Mutating a minibinder against ribonuclease VapC

The target was ribonuclease VapC from Brevundimonas.

Target sequence: MSRADARLVSRFDGPYPRRSRSVSAVFDASVVVKWFIDDPLADAAIEARKIHGSAVAPDLMLIEAANVFRRYVVRGELEASSATENLSVIPQVVDLADHRELISEAFDLACDLNHSMTDCLYAVMARRRGLPLVTADAKLARKLHAVRDMDVRLLSSPEI

Starting minibinder sequence: NIDFETRNKFIEEFAKGVKLYKRKLEEAKGDEEKEKKIFRTFKKFLKFFKRLLDEEEIKEALN

All structures and binding effects described here were predicted, and none were measured.

The first variant changed E to R at position 13, in the binder's first helix, where the glutamate formed a salt bridge with the target's R49. It was predicted to bind about as strongly as the start, which remained the parent sequence. The binder took a different pose, with R13 pairing with the target's E85, hydrogen bonding to S88 and resting against V89 and Q92. These contacts may have made up for the lost bridge.

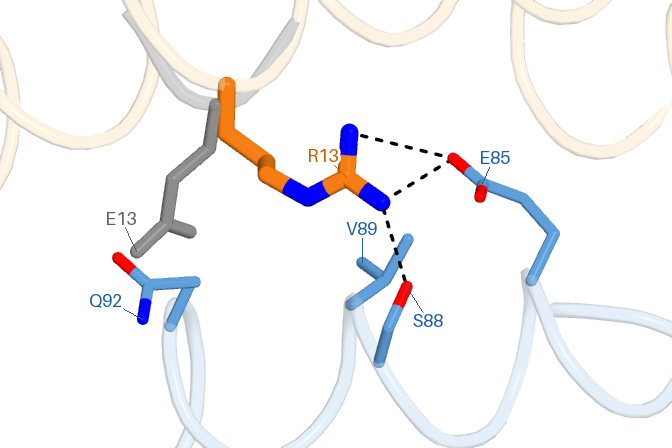
E to R at position 13 beside target E85, S88, V89 and Q92, with the old binder laid onto the new pose, the old side chain gray, the new one orange and target residues blue. Here and below, any dashes link polar atoms that lie close in one sampled model; the discussion ignores those that don't recur across predictions.

The next variant combined F to Y at position 10 with Y to F at position 21, both in the first helix. F10 lay against the target's R49, K50, H52 and G53, while Y21 only grazed its S88, V89 and Q92. Predicted affinity went down, and the pair was dropped. Y10 hydrogen bonded to the target backbone at R49 and K50, and F21 met target Q92. The contacts did not explain the loss.

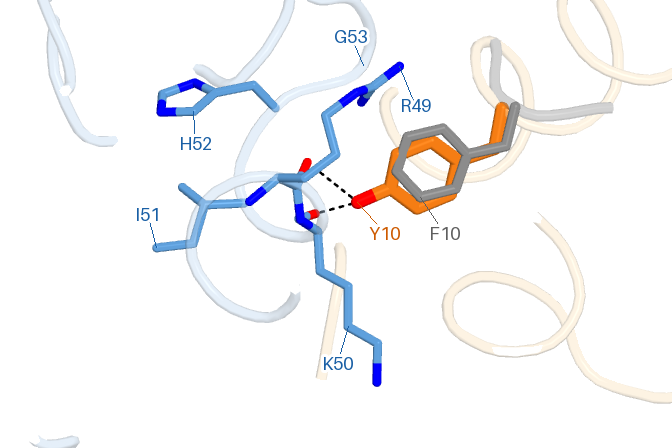
F to Y at position 10, with target residues R49 through G53.

E to N at position 5 altered a first-helix residue with no lasting target contact. For this binder, the mutation was computed to be roughly neutral, and it was not kept. N5 found no steady partner either, which probably explained why removing the charge mattered little.

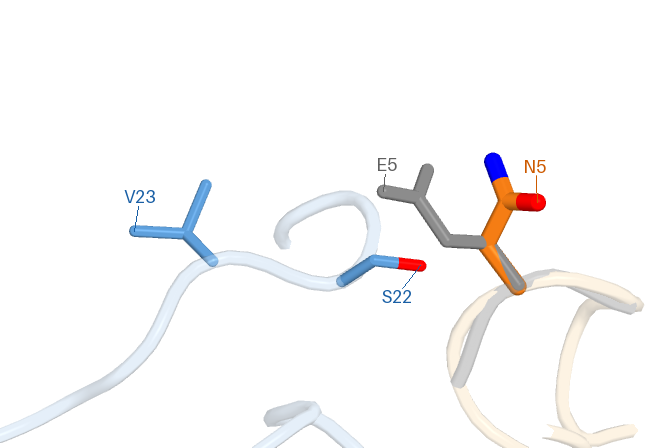
E to N at position 5, with target S22 and V23.

In the second helix, K to H at position 44 came with F to M at position 48. K44 hydrogen bonded to the target's S82 and N86, and F48 sat against its W35, I46 and V93. The variant was predicted to bind far less strongly and was discarded. It could not be placed reliably on the target. Losing a long polar side chain and an aromatic ring may have removed two anchors, though their effects could not be separated.

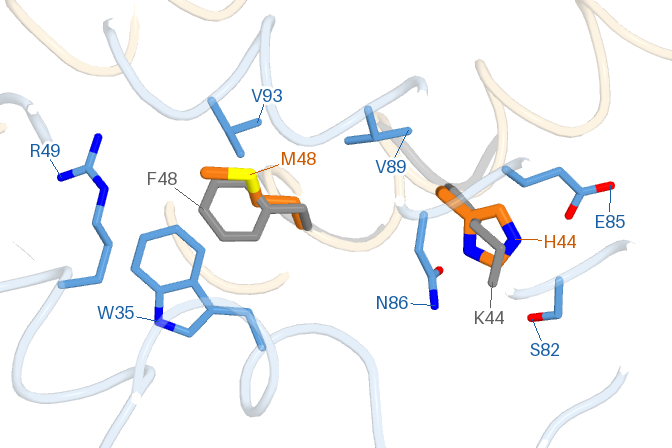
K to H at position 44 and F to M at position 48, laid onto the earlier pose, with target W35, S82, E85, N86 and V93.

Another variant paired I to V at position 2, in the opening loop, with K to L at position 9, in the first helix. I2 touched the target's K50, and K9 its V23 and G53. Predicted affinity rose, and this became the parent sequence. V2 still met target K50, and L9 still met G53. An uncharged leucine may have suited the surface around that glycine better than lysine, but neither mutation was tested alone.

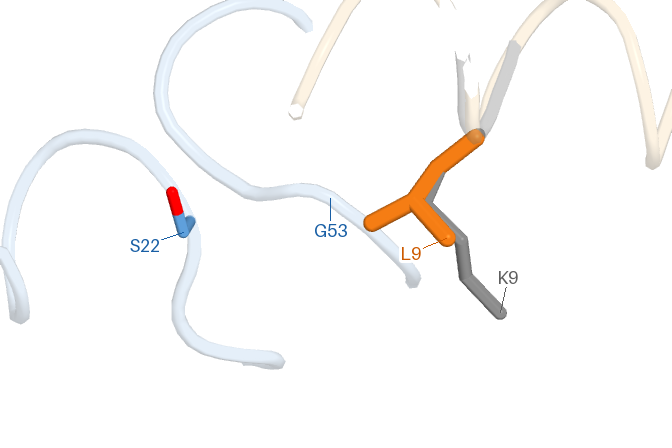
K to L at position 9, with target S22 and G53 and the old binder laid onto the new pose.

K to E at position 44 reversed the charge of the lysine that bonded to the target's S82 and N86 and lay against E85. For this binder, the mutation was predicted to hinder binding severely, so K44 stayed. The hydrogen bonds vanished, and E44 sat close to the target's equally negative E85. Lost bonds and repulsion probably both contributed.

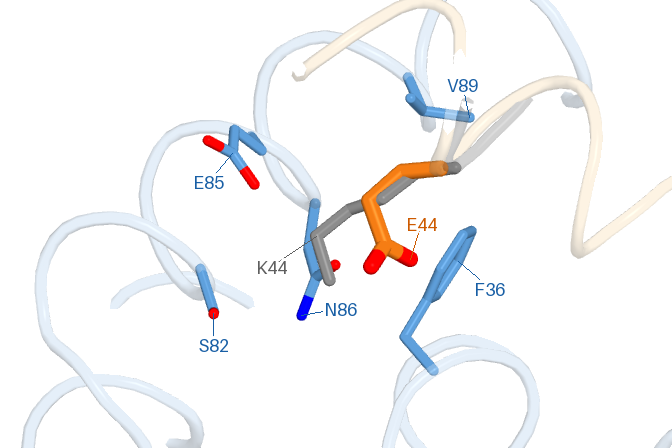
K to E at position 44, with target S82, E85 and N86.

One helical turn earlier, R to D at position 40 replaced an arginine that formed a salt bridge with the target's E85. The variant was expected to bind about as strongly, and the parent sequence was retained. D40 also put a negative charge near target E85. That this was tolerated suggested the bridge was dispensable, and that repulsion was not the whole story at position 44.

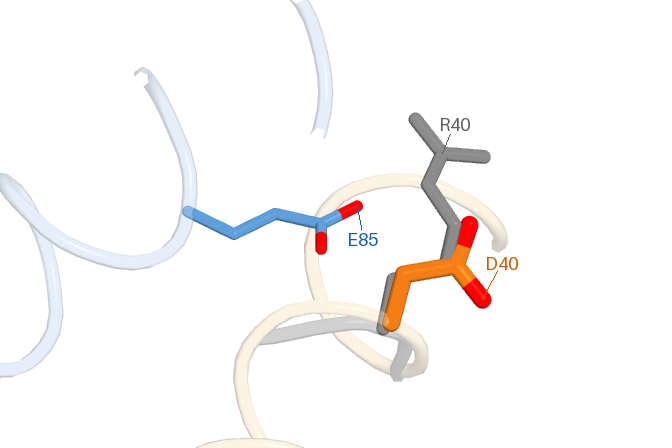
R to D at position 40, with target E85.

F to Y at position 10 returned alongside R to Y at position 51, in the second helix. In the parent sequence, F10 touched the target's K50 and G53, and R51 its I46. Computed affinity fell sharply, and neither mutation was kept. The pose changed, with Y10 bonding to target R49 and reaching V93, and Y51 lying against target I46 and K50. One or both tyrosines may have fitted the original arrangement poorly.

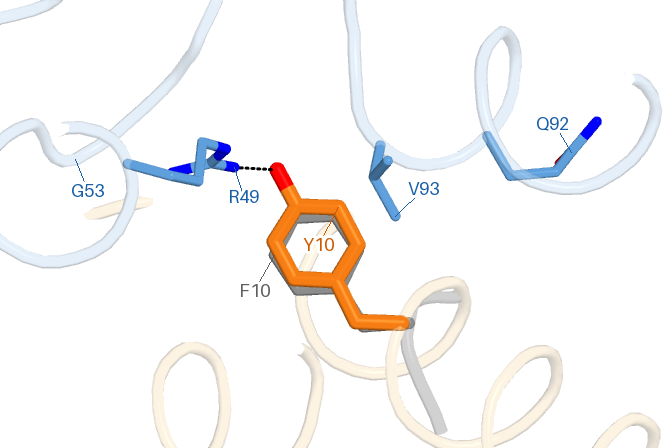
F to Y at position 10, with target R49, G53, Q92 and V93 and the old binder laid onto the new pose.

F to L at position 45 shrank a second-helix residue that covered the target's V89, Q92 and V93. The modelled effect on binding was about neutral, and F45 stayed. L45 reached only target V89, but the binder's F49 picked up target V93, perhaps keeping that hydrophobic patch covered.

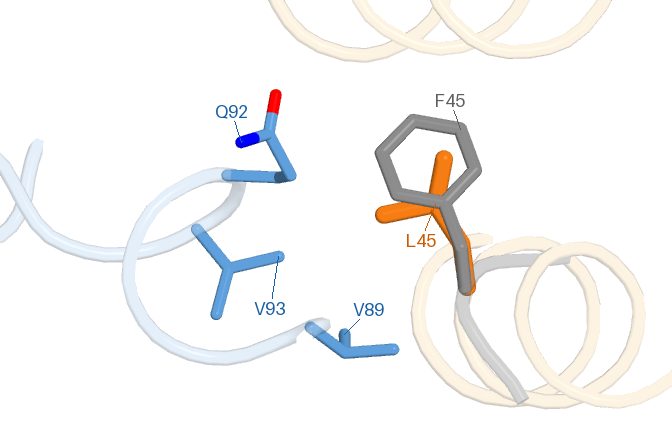
F to L at position 45, with target V89, Q92 and V93.

Next came E to Y at position 5 with R to V at position 40. E5 just brushed the target's S22, while R40 paired with its E85. The variant was predicted to bind much less strongly and was set aside. Y5 hardly reached the target, V40 touched target E85 without a salt bridge, and the binder's K44 lost its packing against target S82. Both positions had tolerated other substitutions, so the missing bridge alone was an unlikely cause, and the size of the drop remained unexplained.

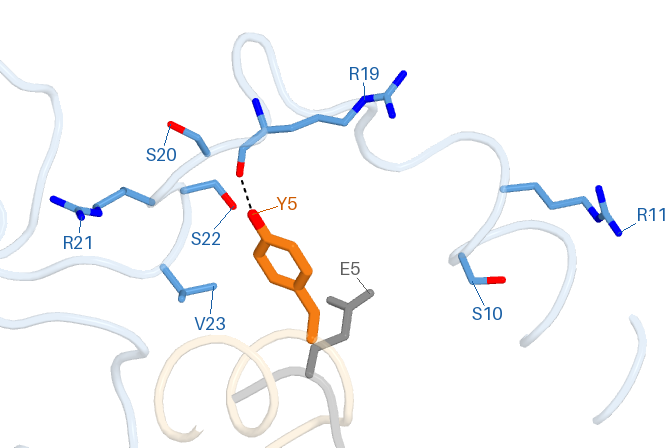
E to Y at position 5, with target residues including S20, R21 and S22.

T to V at position 6 and T to V at position 41 removed a hydroxyl from each helix. T6 hydrogen bonded to the backbone of the target's R21, and T41 touched its S88. Predicted affinity stayed roughly flat, leaving the parent sequence unchanged. V6 settled against target H52 and G53, and V41 against target E85 and S88. The added packing may have offset the lost hydrogen bond.

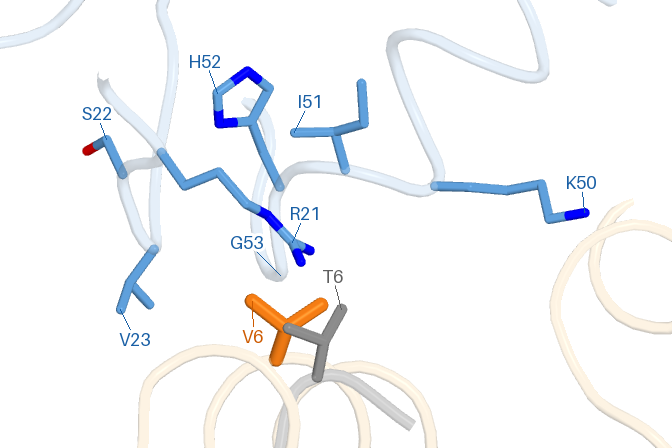
T to V at position 6, with target R21, H52 and G53.

D to K at position 3, in the opening loop, was combined with L to I at position 9. D3 skimmed the target's R21 and S22, and L9 rested on its G53. For this binder, the pair was predicted to hinder binding, and it was dropped. K3 had no stable contact, I9 still met target G53, and the binder's V2 lost target K50. A positive charge near the target's R21 may have been unfavorable, though that mutation was never isolated.

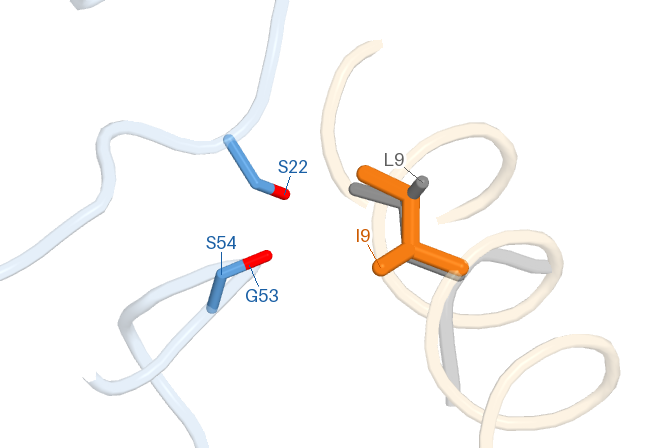
L to I at position 9, with target S22, G53 and S54.

L to N at position 52 changed a second-helix leucine that lay against the target's R49 and K50. The variant was computed to bind far less strongly, so L52 stayed. No dependable bound structure emerged. Arginine and lysine have long hydrocarbon stems beneath their charged tips, and a polar asparagine was probably a poor substitute for leucine against them.

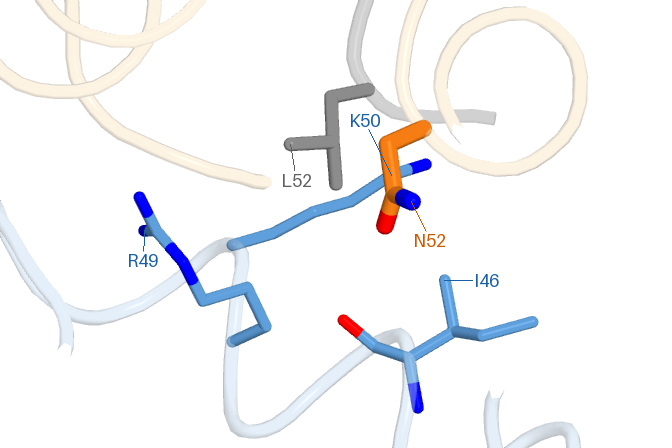
L to N at position 52, with target I46, R49 and K50.

F to H at position 10 exchanged the ring that touched the target's K50 and G53. Predicted affinity went up, and the variant became the parent sequence. H10 kept the contact with target K50 and hydrogen bonded to the backbone of H52. The binder's T6 and Y21 also gained contacts with target H52 and Q92, respectively. Histidine may have offered a polar group on a ring compact enough for this site, whereas the longer tyrosine had made hydrogen bonds only in variants that fared worse.

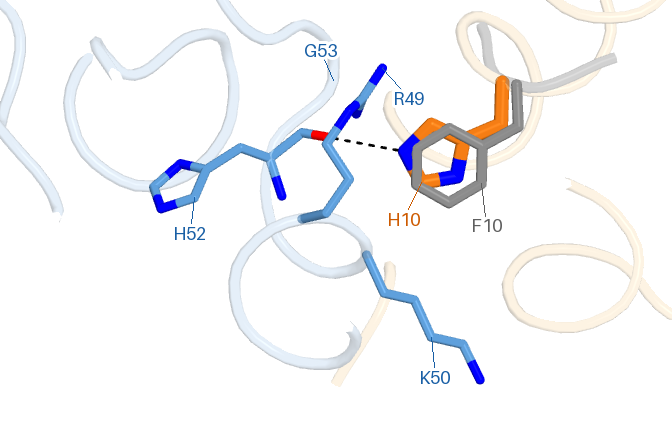
F to H at position 10, with target R49, K50, H52 and G53.

R to H at position 51 shortened a residue that bonded to the backbone of the target's W35 and leaned on I46. For this binder, the mutation was predicted to make little difference, and it was not adopted. H51 kept only the contact with target I46, suggesting that the hydrogen bond added little.

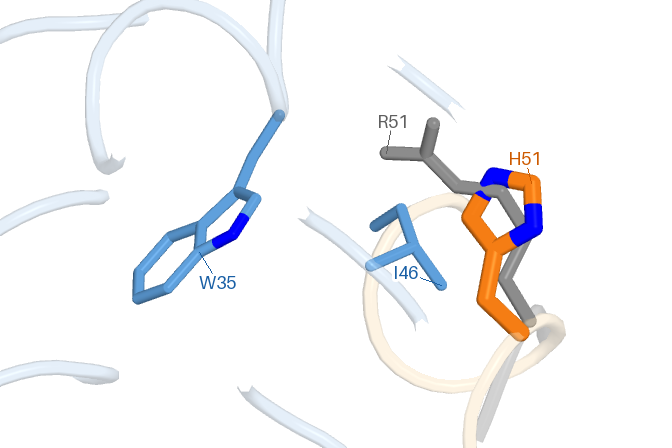
R to H at position 51, with target W35 and I46.

L to I at position 9 then appeared with F to Y at position 48. L9 touched the target's G53, and F48 its W35, I46, R49 and V93. The variant was expected to bind about as strongly, and the parent sequence stood. I9 stayed on target G53, while Y48 met target W35, F36 and V93 and hydrogen bonded to R49. Keeping an aromatic ring probably preserved most of the packing.

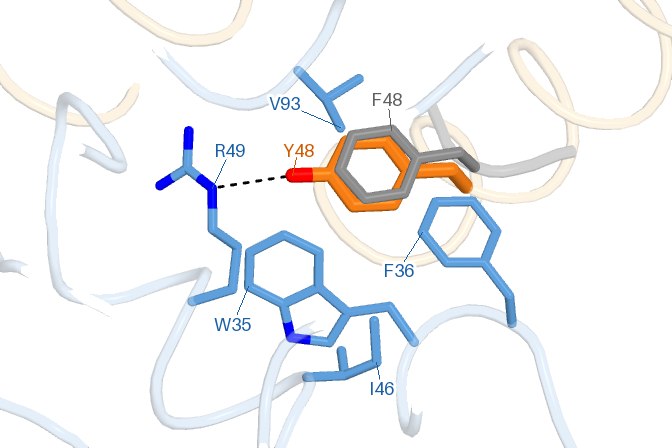
F to Y at position 48, with target W35, F36, I46, R49 and V93.

H to Y at position 10 was paired with E to S at position 13. H10 touched the target's K50 and bonded to its H52 backbone, and E13 formed the salt bridge with its R49. Modelled affinity dropped steeply, and both mutations were discarded. The binder shifted pose, with Y10 bonding to target R49 and S13 touching target Q92. Changing both polar contacts may have unseated the first helix.

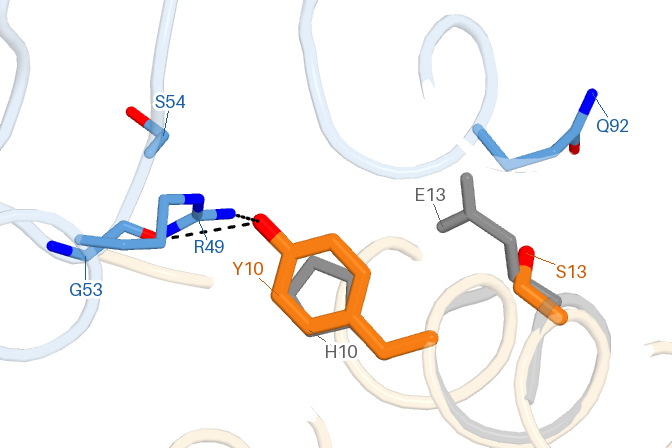
H to Y at position 10 and E to S at position 13, with target R49, G53 and Q92 and the old binder laid onto the new pose.

Another variant joined Y to T at position 21 with T to V at position 41. Y21 lay against the target's Q92, and T41 against its S88. For this binder, the pair was predicted to help binding, and both mutations were kept. T21 made no persistent contact, while V41 touched target E85 as well as S88. Valine had made the same contacts in an earlier variant with no net gain, so the benefit could have come from removing the bulky tyrosine, from valine with a different partner mutation, or from both.

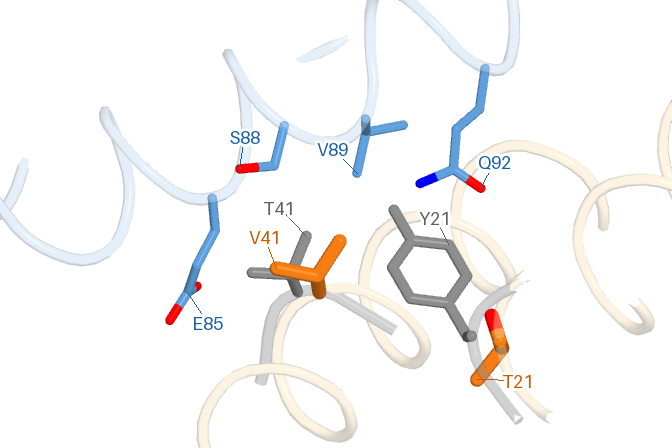
Y to T at position 21 and T to V at position 41, with target E85, S88, V89 and Q92.

That variant was the best overall, with a confidently modelled interface and far better predicted binding than the start. It carried I to V at position 2, K to L at position 9, F to H at position 10, Y to T at position 21 and T to V at position 41.

Final sequence: NVDFETRNLHIEEFAKGVKLTKRKLEEAKGDEEKEKKIFRVFKKFLKFFKRLLDEEEIKEALN

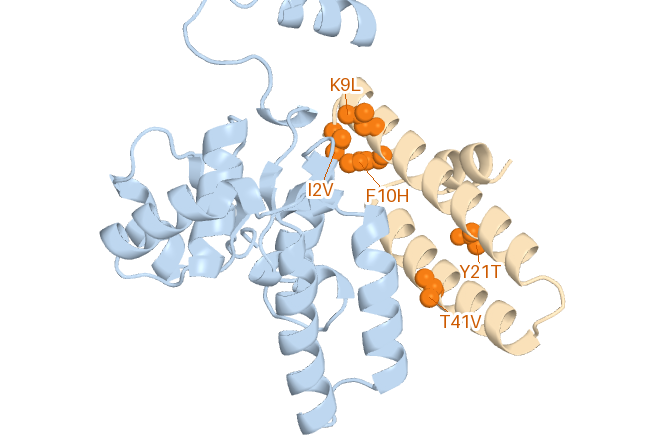
The whole final complex, with the target pale blue, the binder pale orange and the side chains that differ from the start as orange spheres.

On the binder's second helix, the predictions favored lysine at position 44, bonding to the target's S82 and N86 beside E85, and hydrophobic leucine at position 52, against the target's K50. Glutamate at the former and asparagine at the latter were the clearest things to avoid. An aromatic ring at position 48 appeared to suit the target's W35 and V93, with a hydrophobic residue at position 45 covering its V89. Positions 40 and 51 were less demanding, each tolerating a single mutation that removed a polar contact.

On the first helix, the predictions favored histidine at position 10, within hydrogen bonding reach of the target backbone, at K50 in the final design. Every variant with tyrosine there did worse, though each carried a second mutation. Glutamate at position 13 paired with the target's R49, and both variants that replaced it changed pose. Valine at position 2 with leucine at 9, and threonine at 21 with valine at 41, were favored as pairs, and the predictions supported carrying each pair forward together.